Scientist: How does a binder grip a site made mostly of loops, where a few hydrophobic side chains lie among arginines, lysines and glutamates? The target is a MOSC domain-containing protein from Clostridium, and the binder is a 78-residue minibinder.

Target: MGAVVRELYVFRQRGQPGEAVESAWFRRGIGMEGDRHAAGGERQTSLLAGETRDWMEKQTEPGLCFRRYKANLITEGIDTTQLNTGDLLAAGGAVFRVSGYGKKCFPECIYHEKGVFCRLSAGAIFLEVIRDGYVSVSDEIMKLNKKEEL

Starting binder: NNLRRKRRVLDDMIAYGRRLVERYIDSPREREILRDNLAQIHRVVRRWIRRMNARQHDEYMEELLGFILWMIFLGGDF

Backbone model:
Amino acid sequence: MGAVVRELYVFRQRGQPGEAVESAWFRRGIGMEGDRHAAGGERQTSLLAGETRDWMEKQTEPGLCFRRYKANLITEGIDTTQLNTGDLLAAGGAVFRVSGYGKKCFPECIYHEKGVFCRLSAGAIFLEVIRDGYVSVSDEIMKLNKKEEL
Amino acid sequence: NNLRRKRRVLDDMIAYGRRLVERYIDSPREREILRDNLAQIHRVVRRWIRRMNARQHDEYMEELLGFILWMIFLGGDF
């Protein structure tokens, strides 16, 4: 089964909820057009595995980040635990490079205190856009396989 | 003796955070989230401070205040 872009969100202003969109232009080296984080750098674009969001929503006692974590792309079928910095993802006309994992864990969080694994720590990643393109809801998203270069 | 003081300082800090949320956060949803986060921080940290000496406690309270302020006013970033 192929992986897909489940949802897209643009965040226009700090402190405001994201706006769900059907498609968006991603600009090489900058990020999602219209998004406040689209200023280049390692955090220019964000992805949250939809399975991780689903898991977070089922927890009776949420962690400190669960209801405030924001992401431009929500995916279905991407296993973010198998991604490493430098890996490439293609979606629609755009190509992204994984630049890092999500926010660091805070010791004041109940998940840290109880020693319980928090799936957000591996379910959220940052991306850099390396090829311009439109991405739409339901577009396939896939990891590009570098083994073909060997 | 030291535990009662440490708890009072923590309780006052959390109460201060709650006042900031009610005064400056307009979104009902964001207020609910921040209230819950402050309550979680309170429960977790209240257990920790039992093990801290006075110096550790004072240093941590400064860090905790910074974290609370960041969470309330600046925690909308990724």

Colleague: Every structure and outcome here is computed, and none is confirmed by experiment. Each design adds a mutation to the reference, the best binder so far, and is compared with it.

Scientist: What does arginine 29 to tyrosine do, in the binder's second helix?

Colleague: The model finds this design more likely to bind, so it becomes the reference. The arginine only grazes target Arg67, whereas the tyrosine lies against target Gln16 and Pro17. Aromatic rings often suit proline, which may explain the gain, though neighbouring contacts also shift: binder Ser27 and Glu30 engage target Gly15, and Glu30 loses its salt bridge to target Arg68.

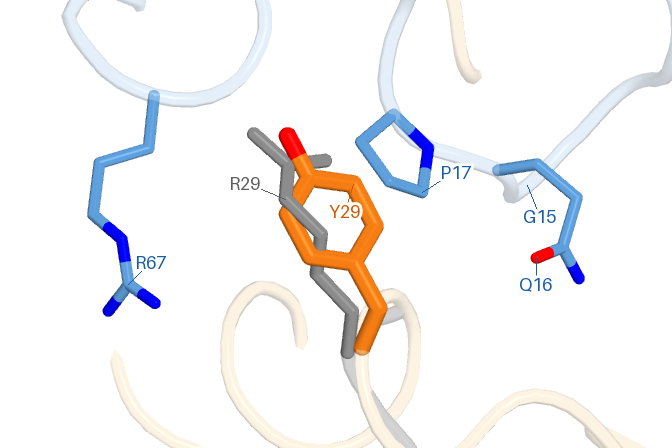
Arginine 29 (gray, old binder overlaid on the new pose) to tyrosine (orange), with target Gly15, Gln16, Pro17 and Arg67 in blue. Here and below, any dashes link polar atoms that lie close in one sampled model; only those that persist from model to model count as bonds in the text.

Scientist: And glycine 76 to aspartate, in the binder's tail loop?

Colleague: Binding is predicted to be more likely, and the mutation is kept. Glycine hardly meets the target, while aspartate forms a salt bridge with target Arg36. A negative charge plausibly suits this basic patch, even though binder Glu32 lets go of target Arg67.

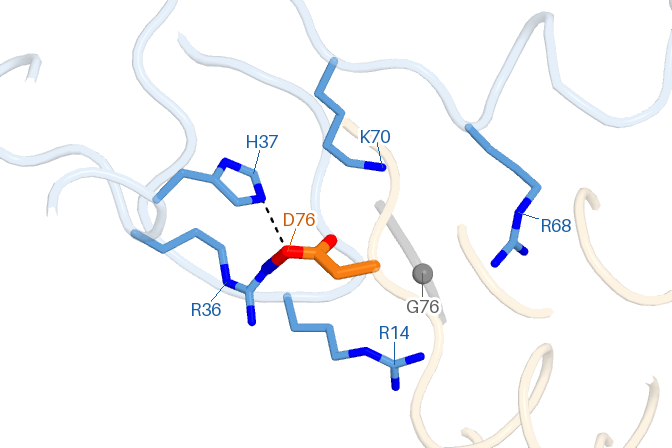
Glycine 76 to aspartate, with target Arg14, Arg36, His37, Arg68 and Lys70.

Scientist: What about asparagine 37 to phenylalanine, in the second helix?

Colleague: That design is less likely to bind, by the model, so asparagine stays. Both side chains rest on target Leu64, so the ring finds no new partner, and binder Gln40 loses its hydrogen bond to target Glu61. The added bulk may disturb the local fit.

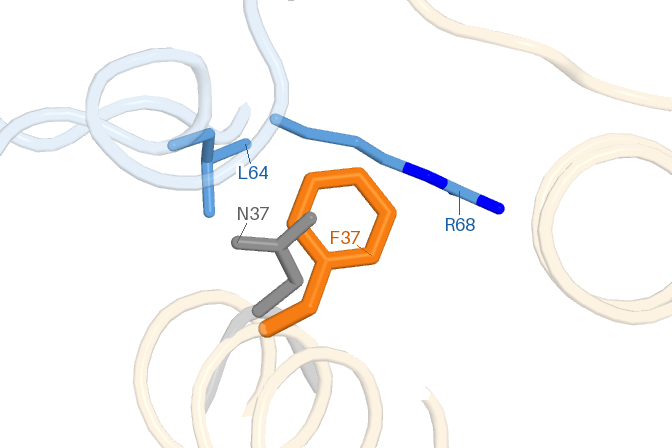
Asparagine 37 to phenylalanine, beside target Leu64 and Arg68.

Scientist: How does phenylalanine 67 to asparagine fare, in the third helix?

Colleague: The prediction is about the same, and the reference stands. The ring touches target Leu64, Phe106 and Glu108. Asparagine keeps the Phe106 contact and hydrogen-bonds to Glu108, perhaps making up for the lost packing.

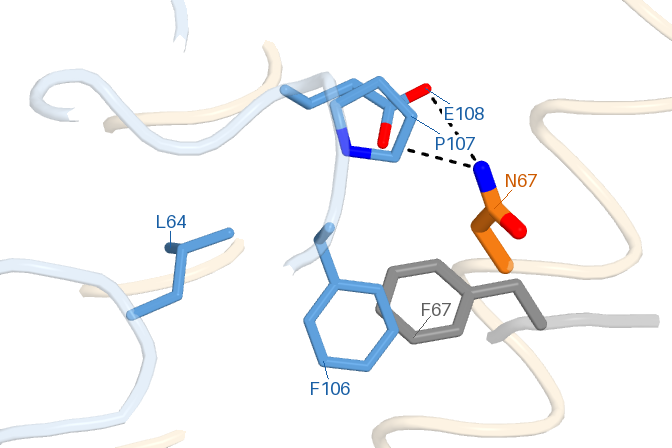
Phenylalanine 67 to asparagine, with target Leu64, Phe106, Pro107 and Glu108.

Scientist: And arginine 47 to asparagine, in the second helix?

Colleague: The model finds binding about as likely, so arginine remains. Its salt bridge with target Glu113 disappears, and asparagine makes no lasting contact. That pairing seems to add little, as is common when water competes for the charges.

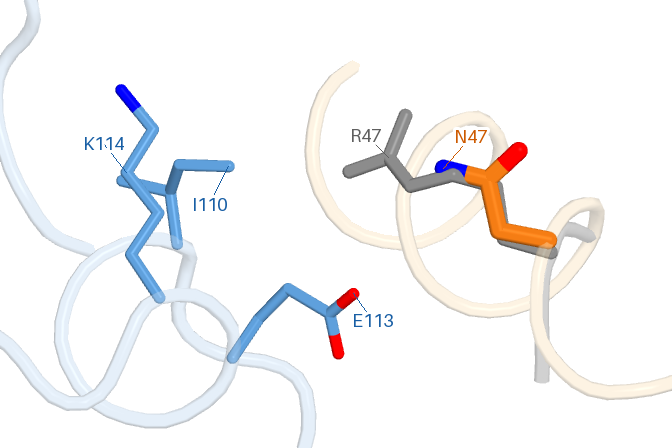
Arginine 47 to asparagine, near target Ile110, Glu113 and Lys114.

Scientist: What follows from leucine 64 to valine, in the binder's third helix?

Colleague: Predicted binding hardly changes, and leucine is retained. It leans on target Glu108, which the shorter valine scarcely reaches, so close packing at this position appears dispensable.

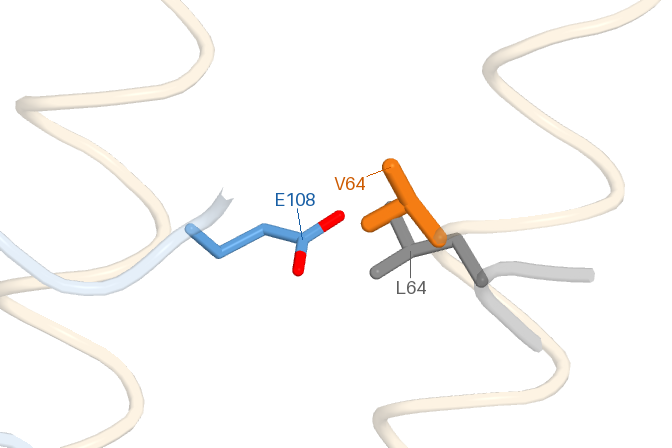
Binder leucine 64 to valine, beside target Glu108.

Scientist: What about valine 44 to methionine, in the second helix?

Colleague: Binding becomes less likely in the model, so valine stays. Either residue contacts target Glu108, Ile110 and Glu113. With methionine, however, binder Gln40 loses its hydrogen bond to target Glu61, and binder Tyr60 stops packing against target Glu108. The longer chain may nudge the surfaces out of register.

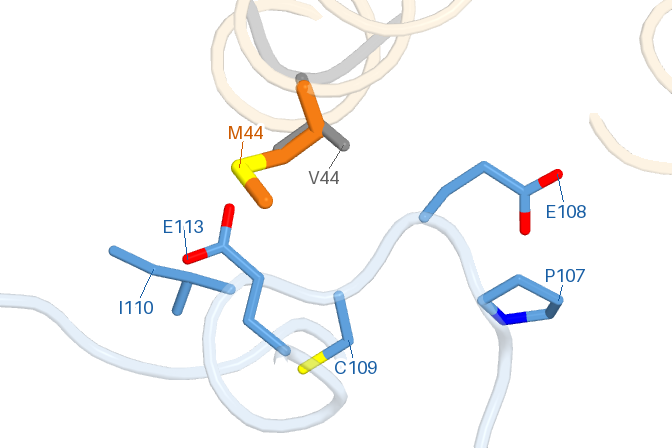
Valine 44 to methionine, with target Glu108, Ile110 and Glu113.

Scientist: And alanine 39 to glutamate, on the same helix?

Colleague: It is about as likely to bind, by the model, and is not adopted. Neither residue keeps hold of the target, so the new charge presumably has nothing to act on.

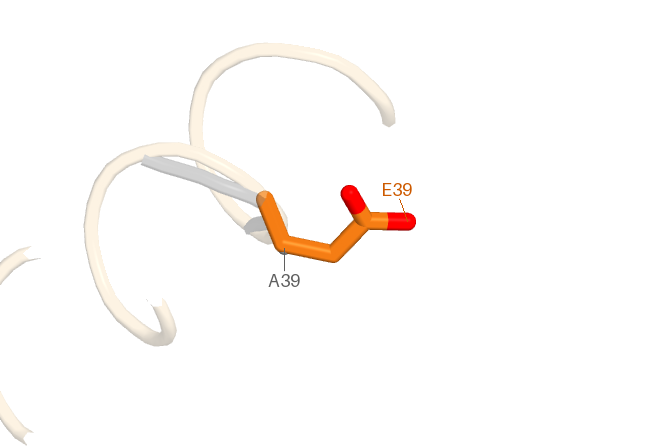
Alanine 39 to glutamate, with no target residue close enough to show.

Scientist: What does isoleucine 33 to phenylalanine do, earlier in that helix?

Colleague: The model makes this design far less likely to bind, and it is dropped. Isoleucine sits against target Arg67, while phenylalanine touches both Arg67 and Arg68. The contacts do not explain so large a loss, though a rigid ring may be hard to accommodate there.

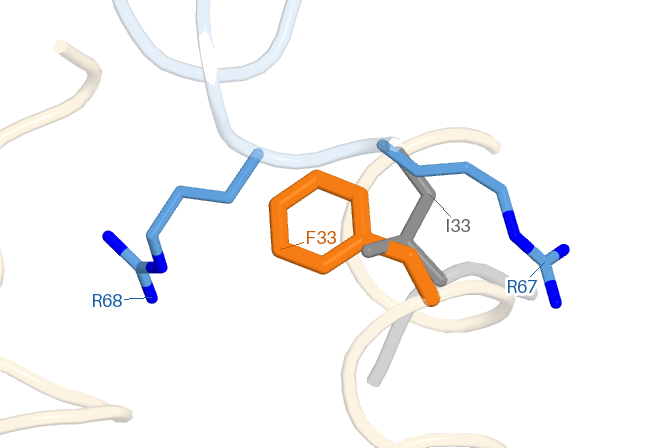
Isoleucine 33 to phenylalanine, beside target Arg67 and Arg68.

Scientist: How about glycine 75 to proline, in the tail?

Colleague: The predicted chance of binding holds level, so glycine remains. It only brushes target Arg14 and Arg68, whereas proline rests on Arg68 and makes a backbone hydrogen bond to Arg14. Constraining the loop may offset those additions.

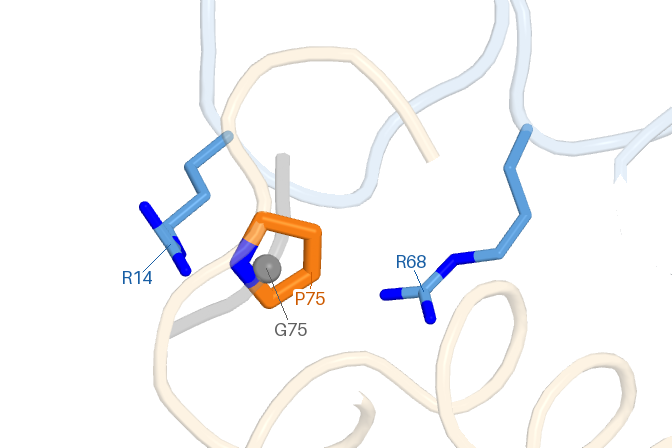
Glycine 75 to proline, with target Arg14 and Arg68.

Scientist: And arginine 43 to asparagine, in the binder's second helix?

Colleague: The model sees little difference, and the reference is unchanged. Target Glu61 loses both its salt bridge to the arginine and its hydrogen bond to binder Gln40, and asparagine replaces neither. Losing that Gln40 bond is therefore unlikely to explain the setbacks at positions 37 and 44 by itself.

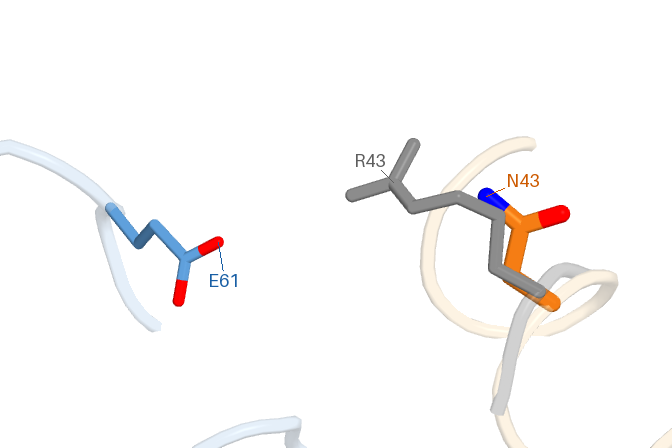
Binder arginine 43 to asparagine, near target Glu61.

Scientist: What happens with isoleucine 41 to leucine, on the same helix?

Colleague: It lowers the modelled likelihood of binding, so isoleucine is kept. Isoleucine spans target Leu64 and Glu108, but leucine holds only Glu108, and the binder's own Leu64 comes away from that glutamate. The side chains are isomers, which suggests that the position of the branch matters.

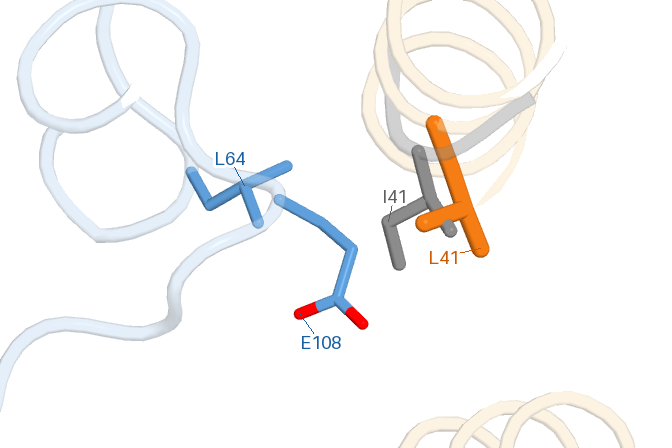
Isoleucine 41 to leucine, with target Leu64 and Glu108.

Scientist: What about phenylalanine 78 to methionine, at the tip of the tail?

Colleague: By the model, this design is more likely to bind, and it becomes the reference. In the preceding reference, phenylalanine lies against target Arg43. Methionine instead settles on target Arg68 and Phe106, with a backbone hydrogen bond to target Lys103. Its flexible, nonpolar chain may let the tail find a better seat.

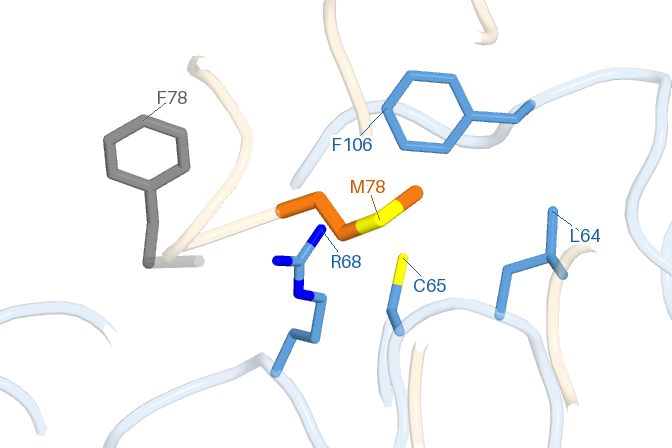
Phenylalanine 78 to methionine, with the old binder overlaid on the new pose, beside target Leu64, Cys65, Arg68 and Phe106.

Scientist: And isoleucine 33 to valine, in the second helix?

Colleague: Binding is predicted to be about equally likely, so isoleucine stays. Both now touch target Arg67 and Arg68, although with valine, binder Tyr29 leaves target Gln16 and Pro17. Given the phenylalanine result, this position seems to tolerate a smaller branched residue much better than a ring.

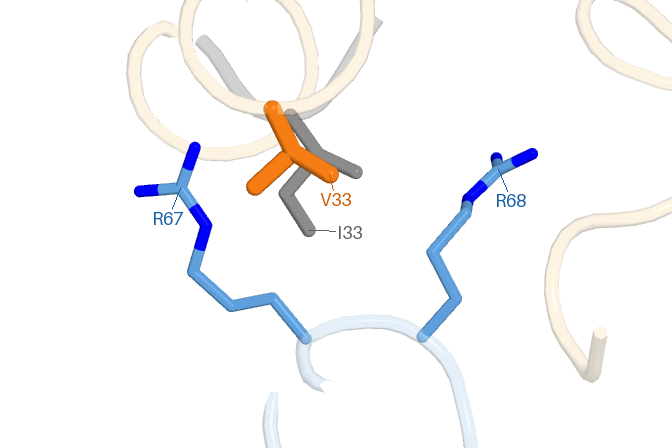
Isoleucine 33 to valine, beside target Arg67 and Arg68.

Scientist: What does aspartate 76 to tryptophan do in the tail?

Colleague: It leaves the design less likely to bind in the model, and aspartate is retained. Tryptophan spreads over target Arg14, Gly15 and Lys70 and keeps the backbone hydrogen bond to Lys70, but gives up aspartate's salt bridges to target Arg36 and Lys70. Since aspartate also beats glycine, charge probably matters more here than coverage.

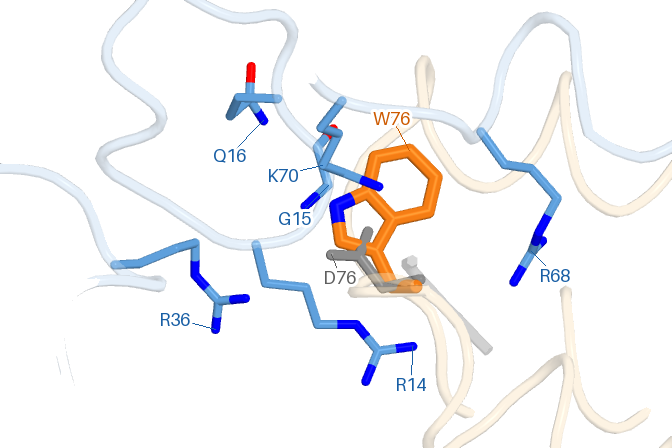
Aspartate 76 to tryptophan, with target Arg14, Gly15, Arg36 and Lys70.

Scientist: How does valine 44 to threonine fare, in the second helix?

Colleague: The model rates the two about alike, so valine remains. Threonine still touches target Glu108 and Glu113, and trades packing on target Ile110 for a hydrogen bond to the Glu108 backbone. Set beside methionine, this suggests that a compact, branched shape counts for more than hydrophobicity.

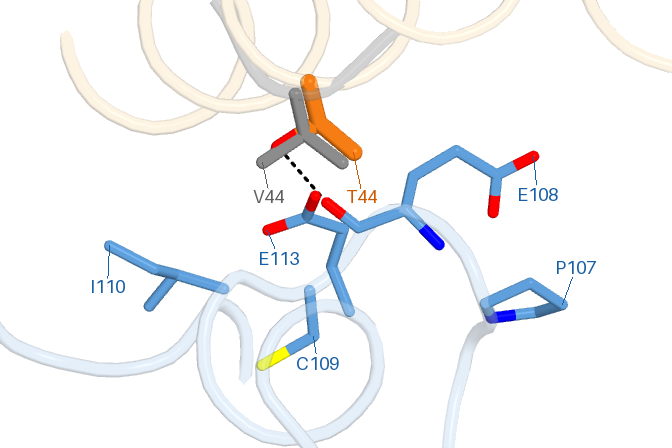
Valine 44 to threonine, with target Glu108, Ile110 and Glu113.

Scientist: Which design is best overall?

Colleague: The one combining arginine 29 to tyrosine, glycine 76 to aspartate and phenylalanine 78 to methionine. The model is confident in its interface and finds it far more likely to bind than the starting binder.

Its sequence is: NNLRRKRRVLDDMIAYGRRLVERYIDSPYEREILRDNLAQIHRVVRRWIRRMNARQHDEYMEELLGFILWMIFLGDDM

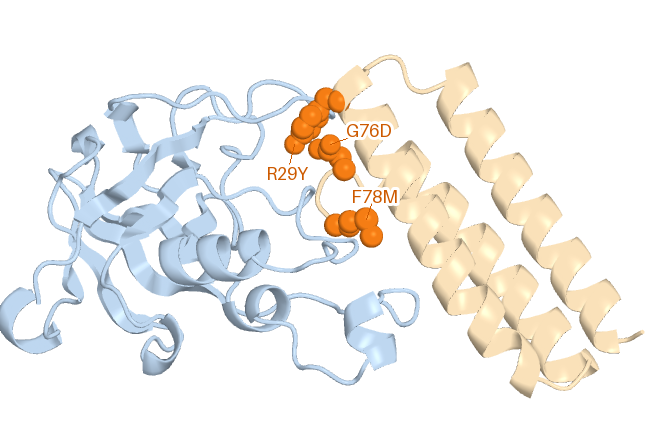
The final complex, with the target pale blue, the binder pale orange, and binder Tyr29, Asp76 and Met78 as orange spheres.

Scientist: So what does this target want from a binder?

Colleague: The predictions favor a closely fitted second helix, with isoleucine or valine at 33 against target Arg67 and Arg68, isoleucine at 41 spanning target Leu64 and Glu108, and valine or threonine at 44. Around that, they favor tyrosine at 29 beside target Pro17, aspartate at 76 facing target Arg36 and Lys70, and methionine at 78 against target Arg68 and Phe106. Binder positions 39, 43, 47, 64, 67 and 75 each tolerate the mutation tried. The predictions argue against extra bulk at 33, 37 and 44, moving the branch at 41, and exchanging the charge at 76 for a large ring.